Target, the bacterial phosphoribosylformylglycinamidine synthase subunit PurS: MIGARVRIVPKRAVLDPQGEAVQRALHELGHQDVRDVRVGRVVELVLDTTDEAAARAQVERMSEQLLVNDIVEVGDIELVPAEQVGGLAVDDAAAPAGGR

Starting antibody Fv: VH: QVQLQQSDAELVKPGASVKISCKASGYTFTSHSIHWAKQKPEQGLEWIGYIFPSDNILKYNEKFKGKATLTADKSSSTAYMQLNSLTSEDSAVYFCKRGRNGHWGQGTTLTVSS VL: DIQMTQSPASLSVSVGETVTITCRASENLDDDLAWYQQKQGKSPQLLVYAAKSLLDGVPSRFSGSGSGTQYSLKINSLQSEDFGSYYCQHVDSLSWTFGGGTRLEIK

Modelled complex:
């Protein structure tokens, strides 16, 4: 199995209300030198395949079809080992050995 | 900048076939689909289908199965649409388009003269 | 198999008027609807995506609205460069459906 990680952020020239809200809050907390806050999302998934080229092509299709709105967003695709996907990105019910 | 350059206008006889090209530049050709659409005079746009050049995954509008054949050549960054068994109903402007909401080619006018 | 009905089919208006074009679908589109402008002899150009999000660089006199099965494109204070044809489009992950188009003629 092959894991994939898609990092999705607004394009630089596009309004990002969430990033603007974070920037204002950081300014109110005294961090006046903060500029250009961008807030995005990460989508992680596992594919039942061992062919890396096929996996990348499939995730590129998924990104165009659903995951990334390429009018206003950019997406970056990284293939990862399948065991790095899922609860590793969120500290939830999993109890990782060695602090992962 | 993304560009899709389509082949020149075609004048063909009924019953013939034609192959329209769409050469892509300004991006990684294999990272996006190429879609095709038909526009007849005085009518709206019709979606024909798409191809993902990286692995040749295809989808056709059922109306165009058997009429259109989509291919892509990764080495030349060019997508192709072949139209078979031409009739006057195939006279139209044909567009290629990158992805769902991406850039359009300039259009290729096909005239089937009976 | 989604049906798209666009109205009016044509409209003759003067510069400075406000125009509204409507697109009705046979089922809920969940705001997966785009609006395109096409000038004669040119390819379509995207104006609005996701029903109401204006593409960067499109004049603010254009606006999209609606939800569910009914959507509209509004042009405030029409300019001479706005004449041409307008199309709504539903895009799902597997196929595309276009409206029949609206020809906007400026007098």

The site is a helical stretch of PurS (A57, Q58, E60, R61, E64, Q65) and the loop after it (N69, D70, I71, V72). Antibody residues carry a VH or VL label, unlabelled residues are the target's, and numbering is sequential along each chain. Every structure and binding verdict here comes from prediction, with nothing measured.

At the start, VH S33 hydrogen bonds to E64, including through backbone. VH F52 lies against R61 and E64, while VH D55 forms a salt bridge with R61 and VH I57 leans on it. VH R100 rests against E64 and Q65 and hydrogen bonds to the Q65 backbone. On the loop, VH N101, VL L46 and VL Y49 meet I71, with the tyrosine also covering V72. Each candidate is built on the best design so far, called the template.

The first candidate, VH I57->V, leaves the prediction about level. This CDR-H2 residue sits against R61 before and after, so the extra carbon of isoleucine seems dispensable. VL S93 picks up a contact with Q65, but the template stays as it is.

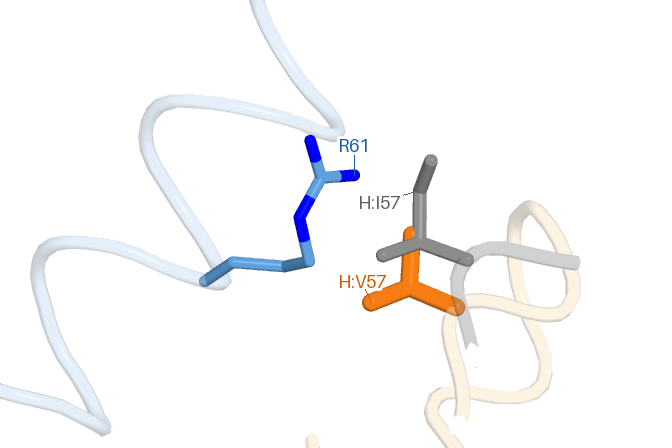
VH I57->V beside R61, with the old side chain gray, the new one orange and target residues blue. Here and below, any dashes link polar atoms that lie close in one sampled model; the discussion ignores those that don't recur across predictions.

VH F52->W with VH D55->Y comes out behind in the prediction and is dropped. These CDR-H2 positions normally supply the ring against R61 and E64 and the salt bridge to R61. The model cannot place the variant reliably. Lost charge pairing and added bulk are both plausible causes, and this pair cannot separate them.

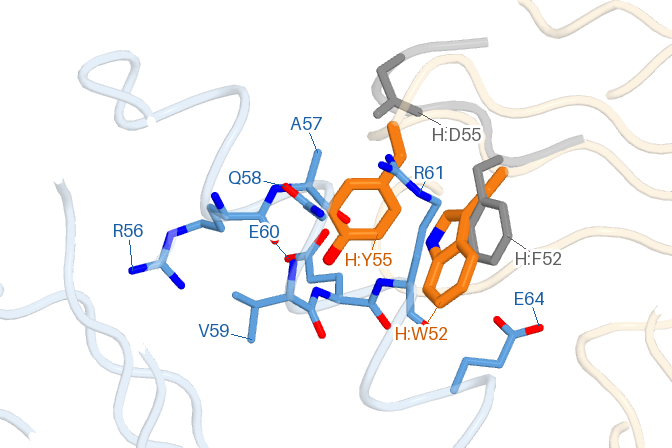
VH F52->W and VH D55->Y laid onto the template's pose, near E60, R61 and E64.

Pair VH I57->V with VH R100->K, and the predicted effect is positive. In CDR-H3, lysine keeps the charge and the hydrogen bond to the Q65 backbone, while giving up arginine's packing against E64 and Q65. The valine still meets R61, and VL S93 again reaches Q65. Since the valine alone is neutral, lysine is the likely contributor, perhaps because its smaller tip fits more easily. Both substitutions enter the template.

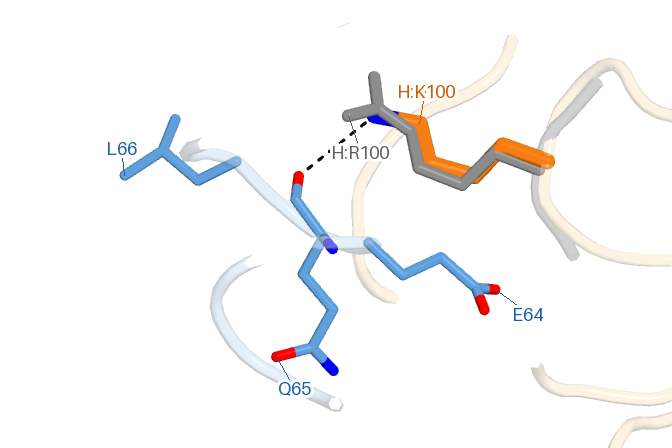
VH R100->K beside E64, Q65 and L66.

With VH H35->Y and VH G99->H, the antibody is much less likely to bind, by the model. The original residues, in CDR-H1 and CDR-H3, only graze E64, and the variant has no dependable bound arrangement. Larger side chains may crowd the glutamate that VH S33 holds. Neither is kept.

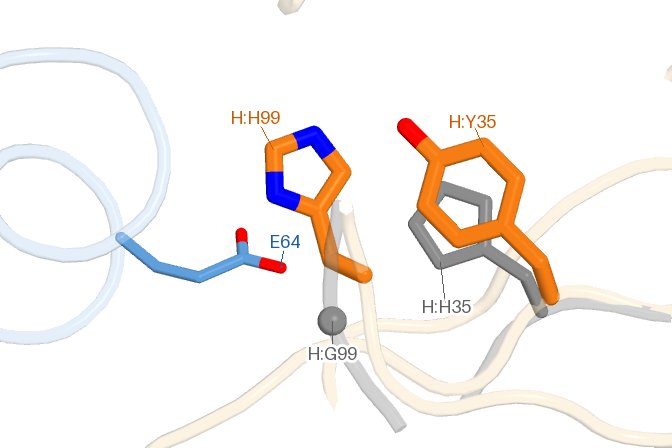
VH H35->Y and VH G99->H around E64.

VH S31->G plus VH K100->D is expected to hurt badly, so the template stands. The CDR-H1 serine lightly touches E60 and E64, and the lysine bonds to the Q65 backbone; where their replacements sit is uncertain. Aspartate is short and would bring negative charge near E64 and D70. That makes it a reasonable suspect, though the glycine could contribute.

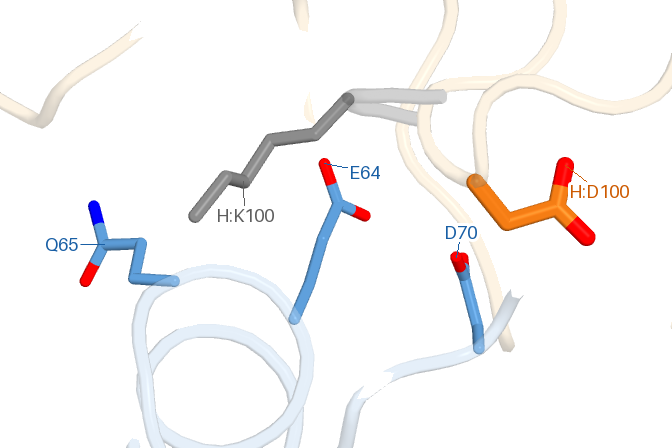
VH K100->D laid onto the template's pose, with E64, Q65 and D70.

For VH S31->T with VH S33->I, the predicted effect is strongly negative, and both are discarded. No trustworthy complex emerges. VH S31 has only marginal contacts to lose, whereas isoleucine at VH 33 replaces a small hydrogen-bonding partner of E64 with a branched hydrocarbon. That looks a poor match for a carboxylate, although it is not tested alone.

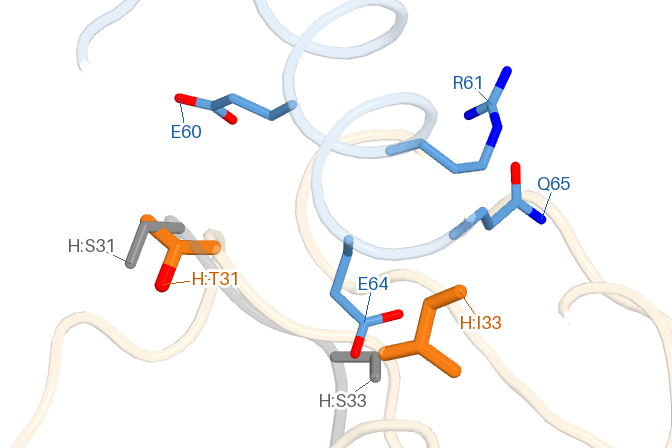
VH S31->T and VH S33->I near E60, R61, E64 and Q65.

The candidate carrying VH T30->Y and VH G99->R falls far behind in the prediction and is set aside. In the template, VH T30 in CDR-H1 brushes E60 and VH G99 brushes E64. Arginine near a glutamate sounds attractive, yet the model finds no convincing placement for the variant. There may be too little room at the glycine, or the tyrosine may interfere.

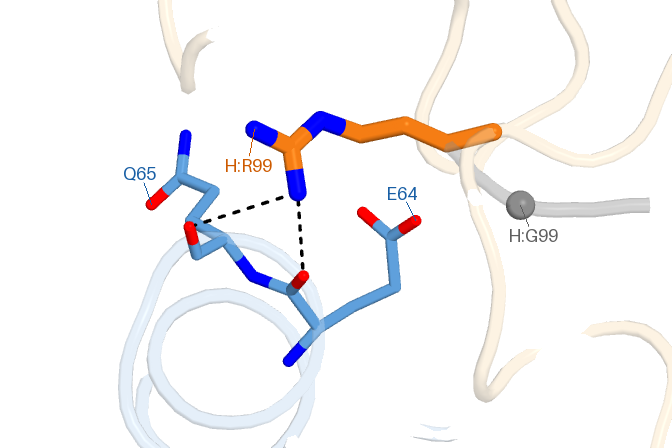
VH G99->R next to E64 and Q65.

VL Y49->L, on its own, is expected to hurt a great deal. This framework tyrosine covers I71 and V72, and with leucine the binding geometry becomes uncertain. Hydrophobicity alone apparently does not suffice: the patch may need the reach and flat face of a ring. The tyrosine stays.

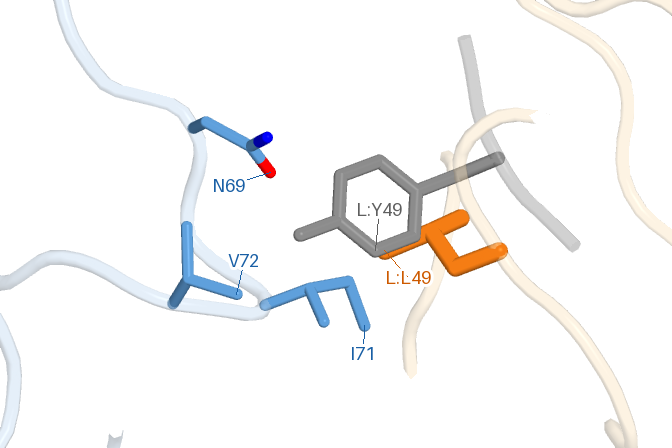
VL Y49->L beside N69, I71 and V72.

VH S33->M makes binding much less likely, by the model, and is not adopted. Methionine has no hydroxyl to offer E64 and needs more space, and the variant cannot be positioned with confidence. Here the position is isolated, which supports the idea that isoleucine contributes to the earlier loss for similar reasons.

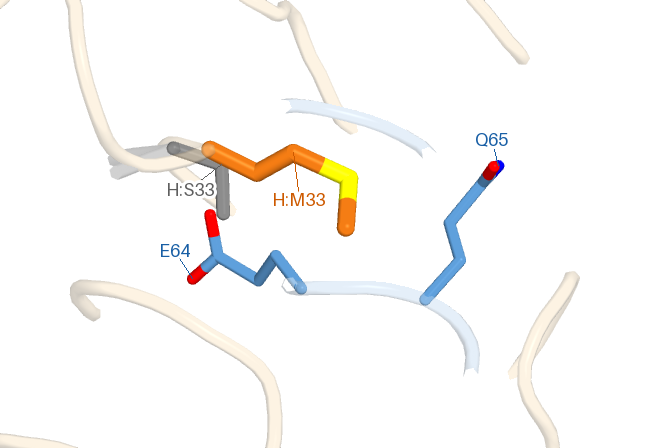
VH S33->M facing E64 and Q65.

Combining VL L55->V and VL S93->G makes little predicted difference. The CDR-L2 position loses its faint touch on I71, and the CDR-L3 position goes from resting against Q65 to skimming it. Neither contact appears essential in its present form, and the template is unchanged.

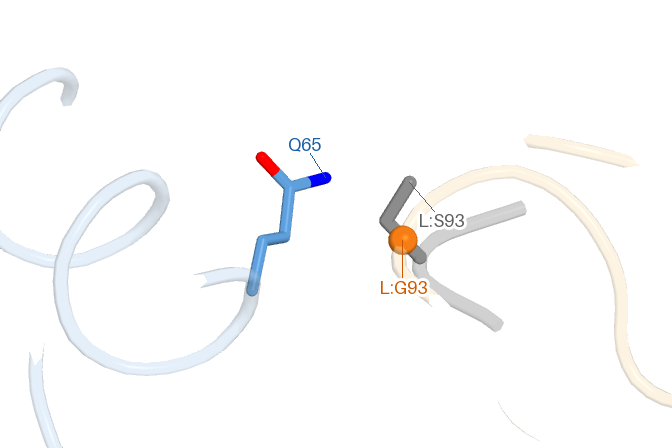
VL S93->G next to Q65.

VH S31->R together with VL S93->P comes out ahead in the prediction and becomes the template. Arginine keeps the light contacts with E60 and E64 and just reaches G75, while proline lies against Q65 as serine does. Such small shifts do not explain the gain well. Positive charge near the glutamates or a stiffer CDR-L3 could be responsible.

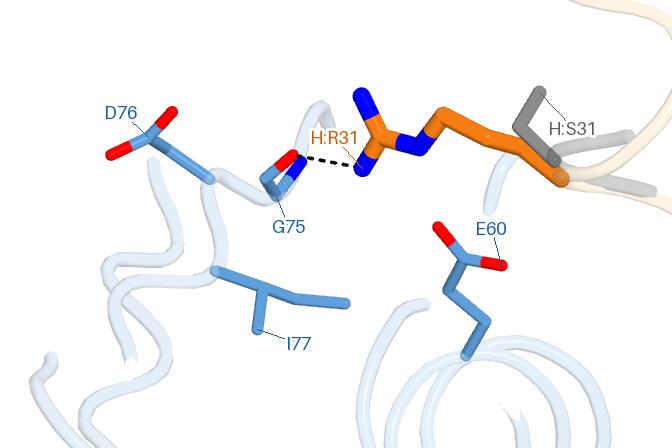
VH S31->R with E60, G75, D76 and I77.

VH S54->G is expected to help, and it is carried forward. The CDR-H2 serine skims A57 and E60, and glycine retains only the slight A57 contact. The gains appear nearby, where VH R31 and VH F52 now press against E60 and VH D55 against R61. Removing the side chain may let the loop settle closer to the helix.

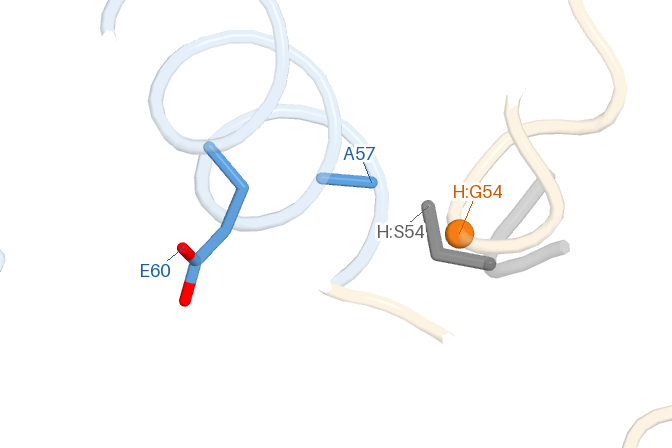
VH S54->G near A57 and E60.

The predicted effect of VH F52->G is sharply negative. Phenylalanine spans E60, R61 and E64, while glycine makes no lasting contact, and VH D55 also loses its packing against R61. The ring probably provides a surface for the hydrocarbon stems of these charged side chains and supports its neighbour. The template keeps it.

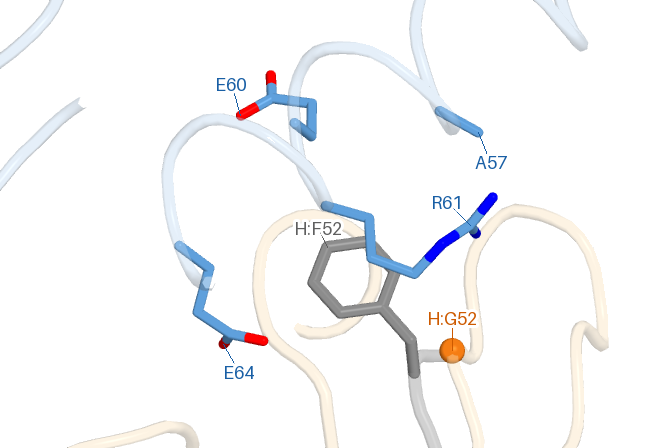
VH F52->G opposite A57, E60, R61 and E64.

A candidate with VH N56->G, VH N101->T, VH G102->P and VL D32->K is more likely to bind, by the model, and all four join the template. Only VH 101 has a steady target contact, which moves from I71 to D70. Elsewhere, VH H32 now sits against D70 and hydrogen bonds to it, VH K100 bonds to the E64 backbone, and VH Y50 loses a hydrogen bond to Q65. A reshaped CDR-H3 may bring D70 into play, but no single substitution can take the credit.

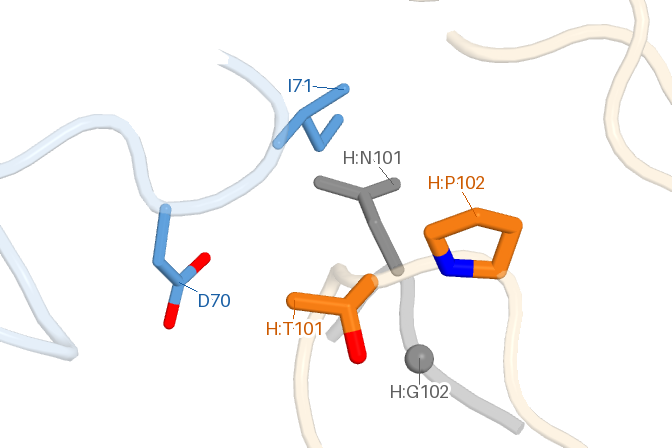
VH N101->T and VH G102->P near D70 and I71.

VH Y50->F comes out roughly even in the prediction and is not retained. Removing the hydroxyl ends this CDR-H2 residue's slight contact with Q65, while VH K100 gains a salt bridge to D70. The changes may offset each other, or both may matter little.

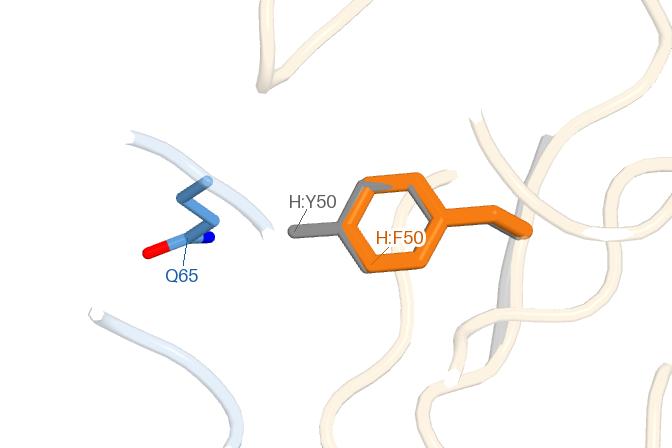
VH Y50->F beside Q65.

With VH S33->Y and VH G99->R, the candidate comes out far behind in the prediction, and neither substitution is kept. In the template, the serine hydrogen bonds to E64 and the glycine lies just within reach of it, but the model cannot say reliably where their replacements sit. Tyrosine has a hydroxyl too, though it carries it much farther out on a bulky ring. Every candidate that enlarges either position fares badly, which suggests tight space around E64, although this pair cannot show how much each substitution costs.

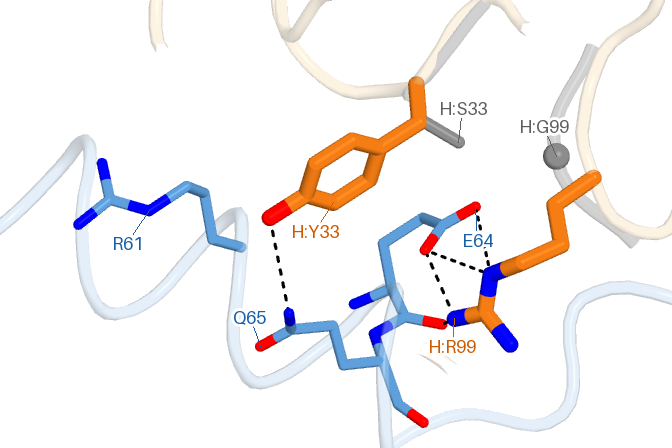
VH S33->Y and VH G99->R near R61, E64 and Q65.

The best design overall is therefore the template carrying VH S31->R, VH S54->G, VH N56->G, VH I57->V, VH R100->K, VH N101->T, VH G102->P, VL D32->K and VL S93->P. It comes out far ahead of the start in the prediction, with moderate confidence in the modelled interface.

Its sequence: VH: QVQLQQSDAELVKPGASVKISCKASGYTFTRHSIHWAKQKPEQGLEWIGYIFPGDGVLKYNEKFKGKATLTADKSSSTAYMQLNSLTSEDSAVYFCKRGKTPHWGQGTTLTVSS VL: DIQMTQSPASLSVSVGETVTITCRASENLDDKLAWYQQKQGKSPQLLVYAAKSLLDGVPSRFSGSGSGTQYSLKINSLQSEDFGSYYCQHVDPLSWTFGGGTRLEIK

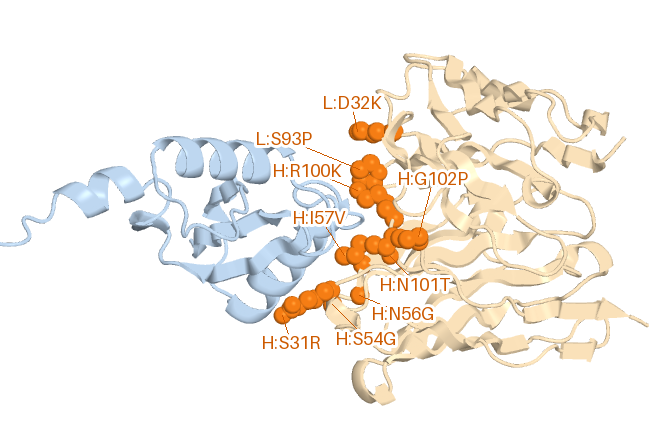
The whole final complex, with PurS pale blue, the antibody pale orange and side chains that differ from the start as orange spheres.

On the PurS helix, the predictions favor a small hydrogen-bonding serine at VH 33 for E64 and a phenylalanine at VH 52 across E60, R61 and E64, with glycine close by at VH 54. The favored design also matches the local charges: VH D55 forms a salt bridge with R61, VH R31 forms one with E60, and VH K100 bonds to the E64 backbone. VH V57 against R61 and VL P93 against Q65 add packing, at positions that tolerate some variation. On the target's loop, the model prefers tyrosine at VL 49 over I71 and V72, and places the polar VH H32 and VH T101 at D70.

The clearest things to avoid, each predicted to hurt by itself, are removing the ring at VH 52 or VL 49 and putting a large nonpolar residue such as methionine at VH 33. Bulk at VH 35 or VH 99, an acid at VH 100, and tryptophan at VH 52 with tyrosine at VH 55 also look unfavorable, though that evidence comes only from combined substitutions.